# Fitting an antibody to a cupin domain

A histidine in one of the target's loops meets our starting antibody in two ways: it lies against a phenylalanine and shares a hydrogen bond with an arginine. The target is a cupin type-2 domain-containing protein from Bacillota, and the binder is an antibody Fv.

Target sequence: METFQLADKMVFSDKSLTKKIIYSDNSILVFVLNFKPGQVLPPHTHPGMVTIVQILQGTAIFTVDGKDTQLTSGQGLICQEKEMLSLQNSGDEDLSLYVTLSPGPENKIFAEEI

Starting antibody: VH: QVQLQQSGAELVRPGTSVKISCKASGYKFTGFAMGWVKQRPGHGLEWIGDILILFGRTNYNEKFKGKATLTADTSSSTAYMQLSSLTSEDSAVYFCATSDGTLRYWGQGTTLTVSS VL: DIQMTQSSSSFSVSLGDRTTITCKASEDISSHLAWFQQKPGNAPRLLISGGTTLQTGVPSRFSGSGSGKDYTLSITSLQTEDVATYYCQQSKKLPYTFGGGTKLEIK

Modelled complex:
């Protein structure tokens, strides 16, 4: 059994978004992404994976296959393997996302903290 | 200050491959995408693709699929573009640039000359 | 793919004059547009992002405007160092695309 505190994963940087790992194995990858105002996650897909995102704090504008959706704390989205995902923190508040990828990626870059 | 230092000019023969490097400093390498751009005289600027370093995920312009391969090494803060099966049409200046969709900070460019 | 059209390939203008460079997208890009300046032998330099946002260190005589499909880069009080080629780039939809460029010369 392992425990964690979300507060330890909500770390922000003026230089870039941050990624803080909660758990990683072959079945699943779980991490927190943190964005100061104006920070962006560029368009990408996760072939062979499902992505689940929950807003922990703040407000995000997600773009999925060209459709914009605004979500706030307590809301989330599910992104299928071929859907092109991007997002930005266009507001004045810090944004934190709880992110789950399944299955776990083989590329070690995913499990690197930033 | 953001700096992108590209590898030096290359003179190569048709049918070979080349790997251009782009070493980043002055920002958190893994927090951004790295884009790649081709420029030939009279042809302007062409977006080749990008790599989202955070996940190692790539997007390619269809014109360059099979031609270009984008990779990154987080331990050295270096992005790479390999160009394969070179022809005279690949002779150009190639740039790397930091990207959040907009290509913000650019490397100095790498001149590739493909000649028989 | 979104085609980006810069209708003029070159301009000759006098020092101190006001000039504009236009860029038209083949579909709405919702201000996902950047302007670049490139001088011979150098990499492009970002001037304007988001259609209107002036980048740090860029002189205030540069400005961007427009929306939808139609965008404009304005240069007031043209200086000798403004002689360059100017490109627009859309970032709304992959693949990202550039305009053909507009070369600005002093007459």
């Amino acid at each position: 059994m392992e425990t964690f505190q979300l507060a330890d994963k909500m770390v922000f940087s003026d230089k870039s978004l941050t990624k803080k790992i909660i758990y990683s194995d072959n079945s699943i990858l779980v991490f927190v992404l943190n964005f100061k105002p104006g920070q962006v996650l560029p368009p990408h897909t996760h072939p062979g994976m499902v992505t689940i995102v929950q807003i922990l704090q703040g407000t995000a504008i997600f773009t999925v296959d060209g459709k914009d959706t605004q979500l706030t704390s307590g809301q989330g989205l599910i992104c299928q393997e071929k859907e092109m995902l991007s997002l930005q923190n266009s507001g004045d508040e810090d944004l934190s996302l709880y992110v789950t990828l399944s299955p776990g990626p083989e590329n070690k870059i995913f499990a690197e903290e930033i | 200050q953001v700096q992108l230092q590209q590898s030096g000019a290359e003179l190569v023969r048709p049918g070979t491959s080349v790997k251009i490097s782009c070493k980043a400093s002055g920002y958190k390498f893994t927090g951004f995408a790295m884009g790649w751009v081709k420029q030939r005289p009279g042809h302007g600027l062409e977006w080749i693709g990008d790599i989202l370093i955070l996940f190692g995920r790539t997007n390619y312009n269809e014109k360059f699929k099979g031609k270009a391969t984008l990779t990154a090494d987080t331990s050295s803060s270096t992005a790479y573009m390999q160009l394969s099966s070179l022809t005279s049409e690949d002779s150009a200046v190639y740039f790397c640039a930091t990207s959040d969709g907009t290509l913000r900070y650019w490397g100095q460019g790498t001149t590739l000359t493909v000649s028989s | 793919d979104i085609q980006m059209t810069q209708s003029s390939s070159s301009f000759s203008v006098s020092l101190g004059d006001r000039t504009t460079i236009t860029c038209k997208a083949s579909e709405d890009i919702s201000s996902h547009l950047a302007w670049f300046q490139q001088k011979p032998g150098n990499a492009p330099r970002l001037l304007i992002s988001g259609g209107t946002t002036l980048q740090t260190g860029v002189p205030s005589r540069f400005s961007g405007s427009g929306s939808g499909k139609d965008y404009t880069l304005s240069i007031t009080s043209l200086q000798t160092e403004d002689v360059a080629t100017y490109y627009c780039q859309q970032s709304k939809k992959l693949p990202y695309t550039f305009g053909g460029g507009t070369k600005l010369e002093i007459k």

That histidine is target His46. Antibody residues carry the prefix HC or LC, for heavy or light chain, and unprefixed residues are the target's. Numbering is sequential along each chain. Every binding verdict is a prediction from a modeled interface, so neither structures nor outcomes are measured. Each variant is compared with the parent sequence, the best design up to that point.

## 1. HC Thr30Leu

HC Thr30, in CDR-H1, rests against target Ile114. Is leucine here likely to strengthen binding?

Yes, the prediction improves, and the replacement joins the parent sequence. Leucine keeps Ile114 and also reaches Ile109 and Glu112. Its longer, nonpolar side chain probably suits a patch built on isoleucines.

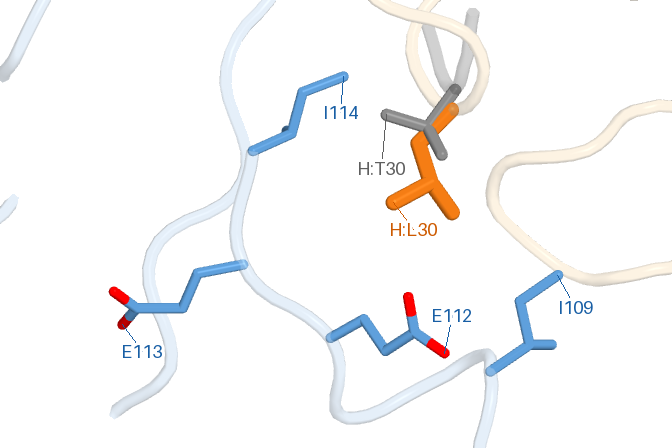
HC Thr30Leu, with the old side chain gray, the new one orange, and target Ile109, Glu112 and Ile114 blue. Only one of the repeated predictions is pictured each time, with dashes for its possible hydrogen bonds; a bond that most other predictions lack is treated as absent in the text.

## 2. HC Lys28Ser

HC Lys28, in the same loop, touches target Ser16. If our budget covers only variants that improve binding, does serine qualify?

It doesn't: predicted binding falls sharply, and lysine stays. The antibody can no longer be placed on the target with confidence. So modest a contact does not explain so large a loss.

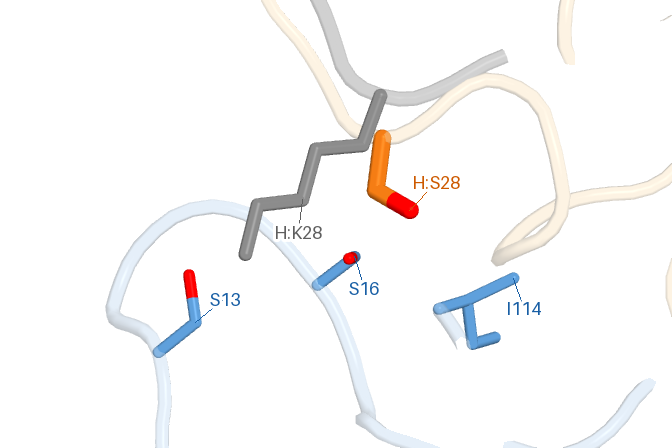
HC Lys28Ser beside target Ser13, Ser16 and Ile114.

## 3. HC Arg57Tyr

HC Arg57, in CDR-H2, lies against target His44, His46 and Phe110, and hydrogen-bonds to His46 and the Thr45 backbone. Is tyrosine an upgrade over the parent sequence?

No, it is a large predicted downgrade, so arginine remains. Tyrosine touches His44, Ile109 and Phe110 and hydrogen-bonds to Lys19, but the bonds to Thr45 and His46 disappear. Elsewhere, HC Leu30 loses Glu112, HC Leu52 loses Leu41, and HC Leu54 loses its backbone hydrogen bond to Lys19. A rigid ring apparently cannot reproduce arginine's bonding, and unsettles its neighbors too.

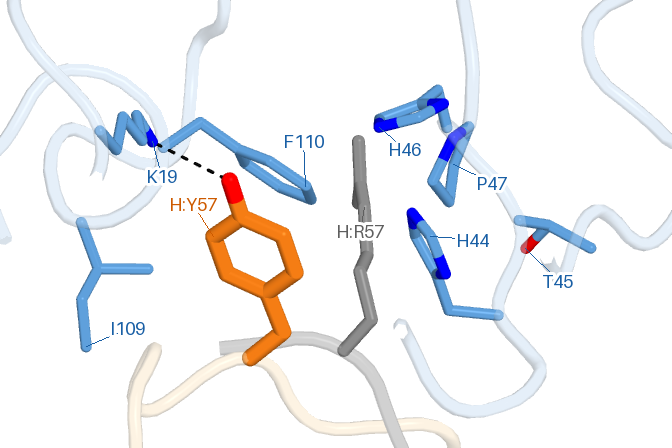
HC Arg57Tyr among target Lys19, His44, Thr45, His46 and Phe110.

## 4. LC Lys92Arg

LC Lys92, in CDR-L3, has no lasting contact with the target. Does arginine here make the association less stable?

No, the modeled association becomes more stable, and we carry the replacement forward. Arginine forms a salt bridge with Asp68 and a hydrogen bond to the Gly66 backbone. Both side chains are positive, so the gain probably comes from the reach and broader hydrogen-bonding edge of the guanidinium group.

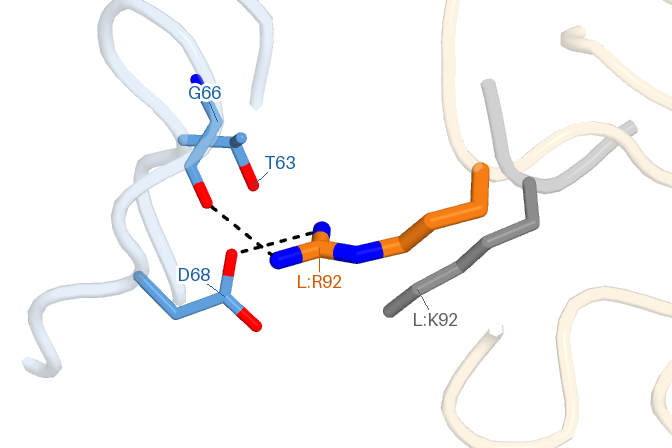
LC Lys92Arg with target Thr63, Gly66 and Asp68.

## 5. HC Asp100Ala

HC Asp100, in CDR-H3, leans on target Val40. What is your verdict on alanine: tighter, looser or the same?

Much looser, by prediction, and aspartate is retained. No reliable arrangement of the complex emerges. The valine contact hardly accounts for this; the carboxylate may help shape its own loop.

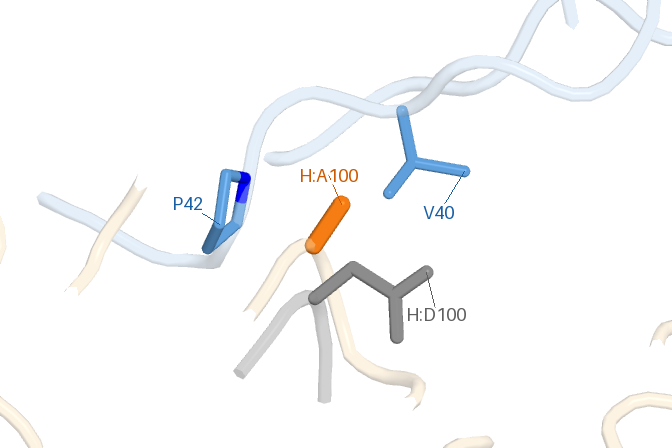
HC Asp100Ala near target Val40 and Pro42.

## 6. HC Arg57Asn

Return to HC Arg57, with its hydrogen bonds to target Thr45 and His46 and its packing against His44, His46 and Phe110. Is asparagine likely to strengthen binding?

No, it is expected to weaken binding greatly, and the parent sequence stands. The bound position becomes uncertain. Asparagine can donate hydrogen bonds, but it is uncharged and probably too short to reach the same partners.

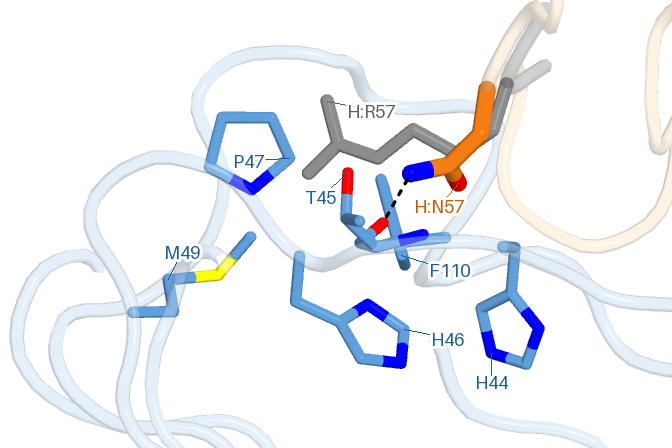
HC Arg57Asn with target His44, Thr45, His46 and Phe110.

## 7. HC Leu54Lys

HC Leu54, in CDR-H2, nestles against target Leu17, Lys19 and Ile114, with a backbone hydrogen bond to Lys19. If we can pay only for improvements, does lysine make the cut?

It doesn't: computed binding drops steeply, so we discard it. The model offers no trustworthy complex to inspect. Plausibly, a positive charge is costly among nonpolar side chains and next to the target's own lysine.

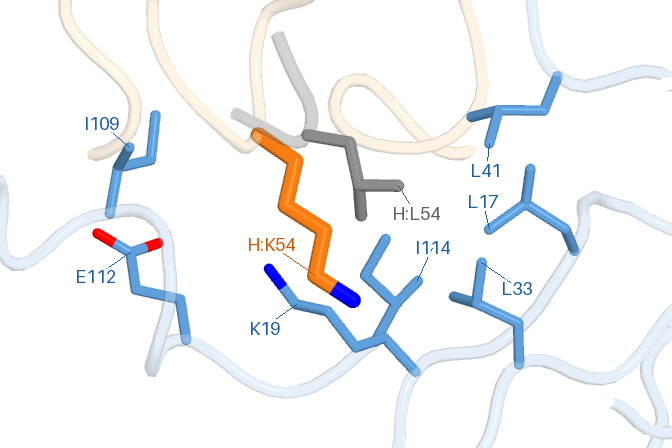
HC Leu54Lys laid onto the earlier design's pose, with target Leu17, Lys19, Leu41 and Ile114.

## 8. HC Arg57Tyr

The parent sequence has gained LC Arg92 since tyrosine was first tried here, while HC Arg57 still engages target His44, Thr45, His46 and Phe110. Is tyrosine an upgrade in this setting?

No, it is again a large predicted downgrade and is set aside. This time the antibody finds no convincing placement. The added LC salt bridge apparently cannot make up for what HC Arg57 supplies.

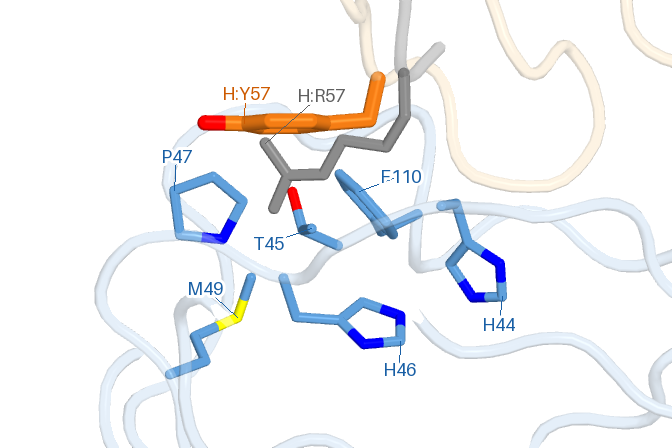
HC Arg57Tyr beside target His44, Thr45, His46 and Phe110.

## 9. HC Ala33Leu

HC Ala33, in CDR-H1, just grazes target Pro42. Does leucine make the association less stable?

Yes, far less stable in the prediction, and alanine stays. How the partners would meet is now unclear. A light contact need not mean spare room, and leucine may crowd either the proline or the antibody's own loops.

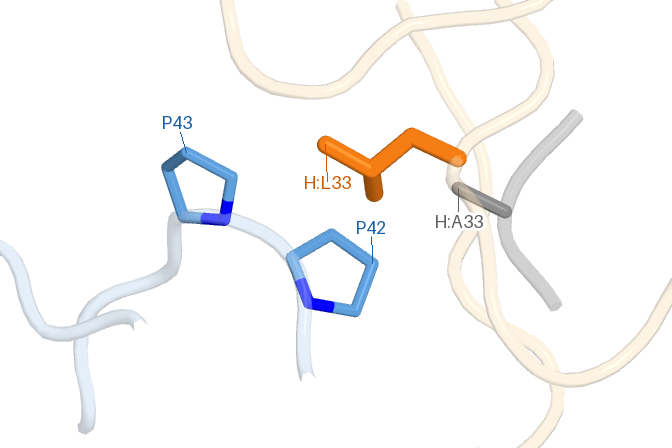
HC Ala33Leu next to target Pro42 and Pro43.

## 10. HC Gly31Tyr

HC Gly31, also in CDR-H1, brushes target Ser16, Leu17 and Ile114. With tyrosine, would you call binding tighter, looser or unchanged?

The computed answer is far looser, so glycine remains. No dependable binding geometry results. The ring may be too bulky, or the loop may need a backbone shape that glycine adopts more easily.

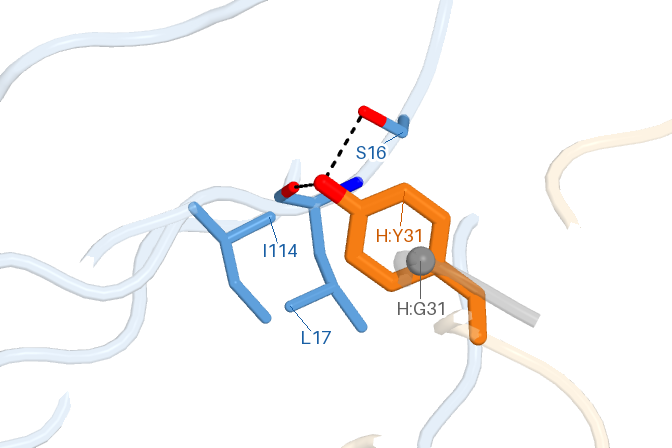
HC Gly31Tyr with target Ser16, Leu17 and Ile114.

## 11. HC Leu54Met

HC Leu54 still sits against target Leu17, Lys19 and Ile114. Is methionine likely to strengthen binding?

Yes, stronger binding is predicted, and methionine enters the parent sequence. It keeps Leu17, Ile114 and the backbone hydrogen bond to Lys19, while trading packing against Lys19 for Leu41. HC Arg57 also loses touch with Phe110. Lysine is long and flexible too, so methionine's advantage seems to be reach combined with nonpolar character.

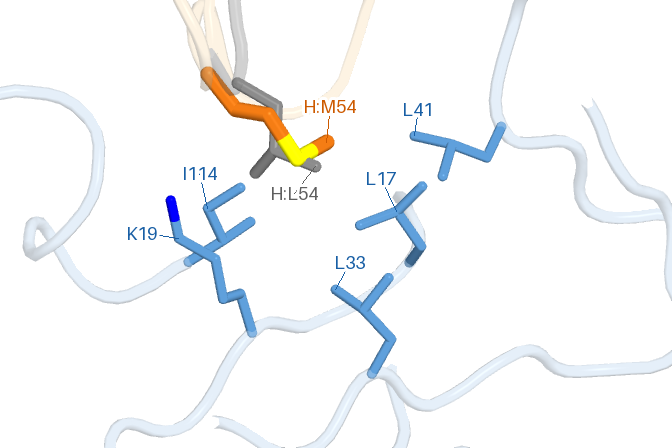
HC Leu54Met among target Leu17, Lys19, Leu41 and Ile114.

## 12. HC Leu30Tyr

HC Leu30 spans target Ile109, Glu112 and Ile114. On a budget reserved for better binders, does tyrosine qualify?

It doesn't: predicted binding goes down a long way, and we keep leucine. Tyrosine retains Glu112 and Ile114 and adds a hydrogen bond to Glu112, and HC Arg57 regains Phe110. But tyrosine misses Ile109. Fitting both isoleucines probably matters more than an extra polar bond, which must compete with water.

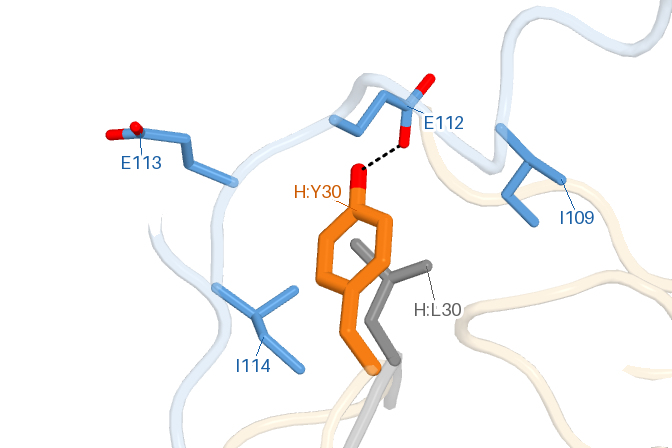
HC Leu30Tyr with target Ile109, Glu112 and Ile114.

## 13. HC Ser99Arg

HC Ser99, in CDR-H3, makes only glancing contact with target Pro42. Is arginine an upgrade over the parent sequence?

No, it is a predicted downgrade, though milder than the earlier losses, and serine stays. Arginine finds no consistent partner on the target, so it may add bulk and charge with nothing in return.

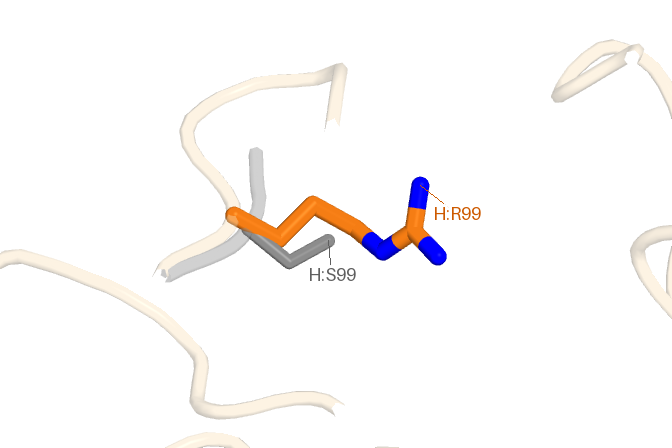
HC Ser99Arg, with no target residue close enough to be drawn.

## 14. HC Lys28Thr

In the current parent sequence, HC Lys28 only skims target Ser16 and Ile114. Does threonine make the association less stable?

No, modeled stability is about the same, and the parent sequence is unchanged. Threonine settles against Ser16, so a positive charge seems dispensable. Its methyl group may supply something serine lacks, although the two replacements are tested in different parent sequences.

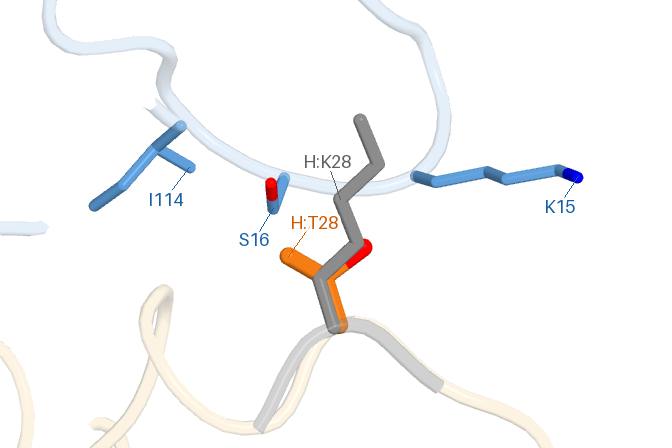
HC Lys28Thr near target Lys15, Ser16 and Ile114.

## 15. HC Phe55Tyr

HC Phe55, in CDR-H2, sits among the rings of target Phe31, His44, His46 and Phe110. Your verdict on tyrosine: tighter, looser or the same?

Much looser, the prediction says, and phenylalanine stays. The complex can no longer be modeled with confidence. Tyrosine adds only a hydroxyl, which suggests that this aromatic pocket lacks either the room or a suitably placed partner for it.

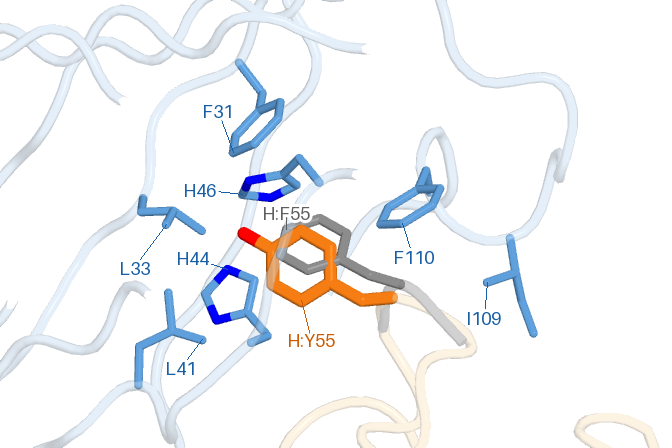
HC Phe55Tyr among target Phe31, His44, His46 and Phe110.

## What does this target want?

The best design combines HC Thr30Leu/Leu54Met with LC Lys92Arg. It is predicted to bind far better than the start, and its interface is modeled with confidence.

Final antibody: VH: QVQLQQSGAELVRPGTSVKISCKASGYKFLGFAMGWVKQRPGHGLEWIGDILIMFGRTNYNEKFKGKATLTADTSSSTAYMQLSSLTSEDSAVYFCATSDGTLRYWGQGTTLTVSS VL: DIQMTQSSSSFSVSLGDRTTITCKASEDISSHLAWFQQKPGNAPRLLISGGTTLQTGVPSRFSGSGSGKDYTLSITSLQTEDVATYYCQQSRKLPYTFGGGTKLEIK

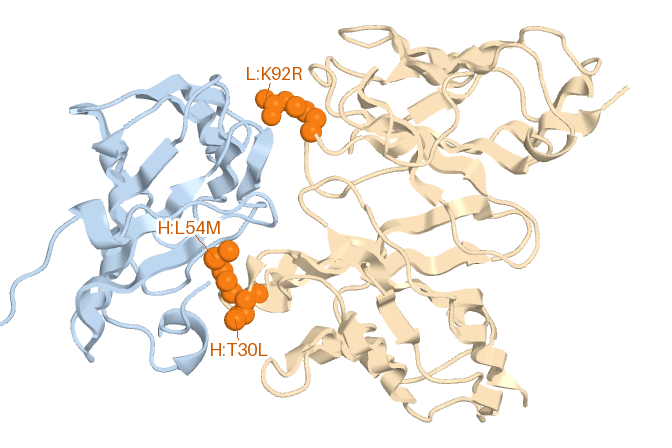
The final complex, with the target pale blue, the antibody pale orange, and side chains that differ from the start as orange spheres.

The predictions favor an interface centered on CDR-H2, with HC Phe55 in the aromatic pocket and HC Arg57 hydrogen-bonded to target Thr45 and His46. Around them, they favor nonpolar side chains of moderate size: leucine at HC 30 across Ile109 and Ile114, and methionine at HC 54 against Leu17, Leu41 and Ile114. At LC 92, they prefer an arginine that reaches Asp68. HC Phe32, HC Leu52, HC Asn59, HC Thr74 and LC Leu94 also make contact, but remain untested.

The predictions argue against lysine at HC 54, a hydroxyl at HC 55, tyrosine or asparagine at HC 57, tyrosine at HC 30, and the bulky replacements tried at HC 31, HC 33 and HC 99. They also favor keeping HC Asp100, and lysine or threonine over serine at HC 28, so a residue with little target contact is not necessarily free to change.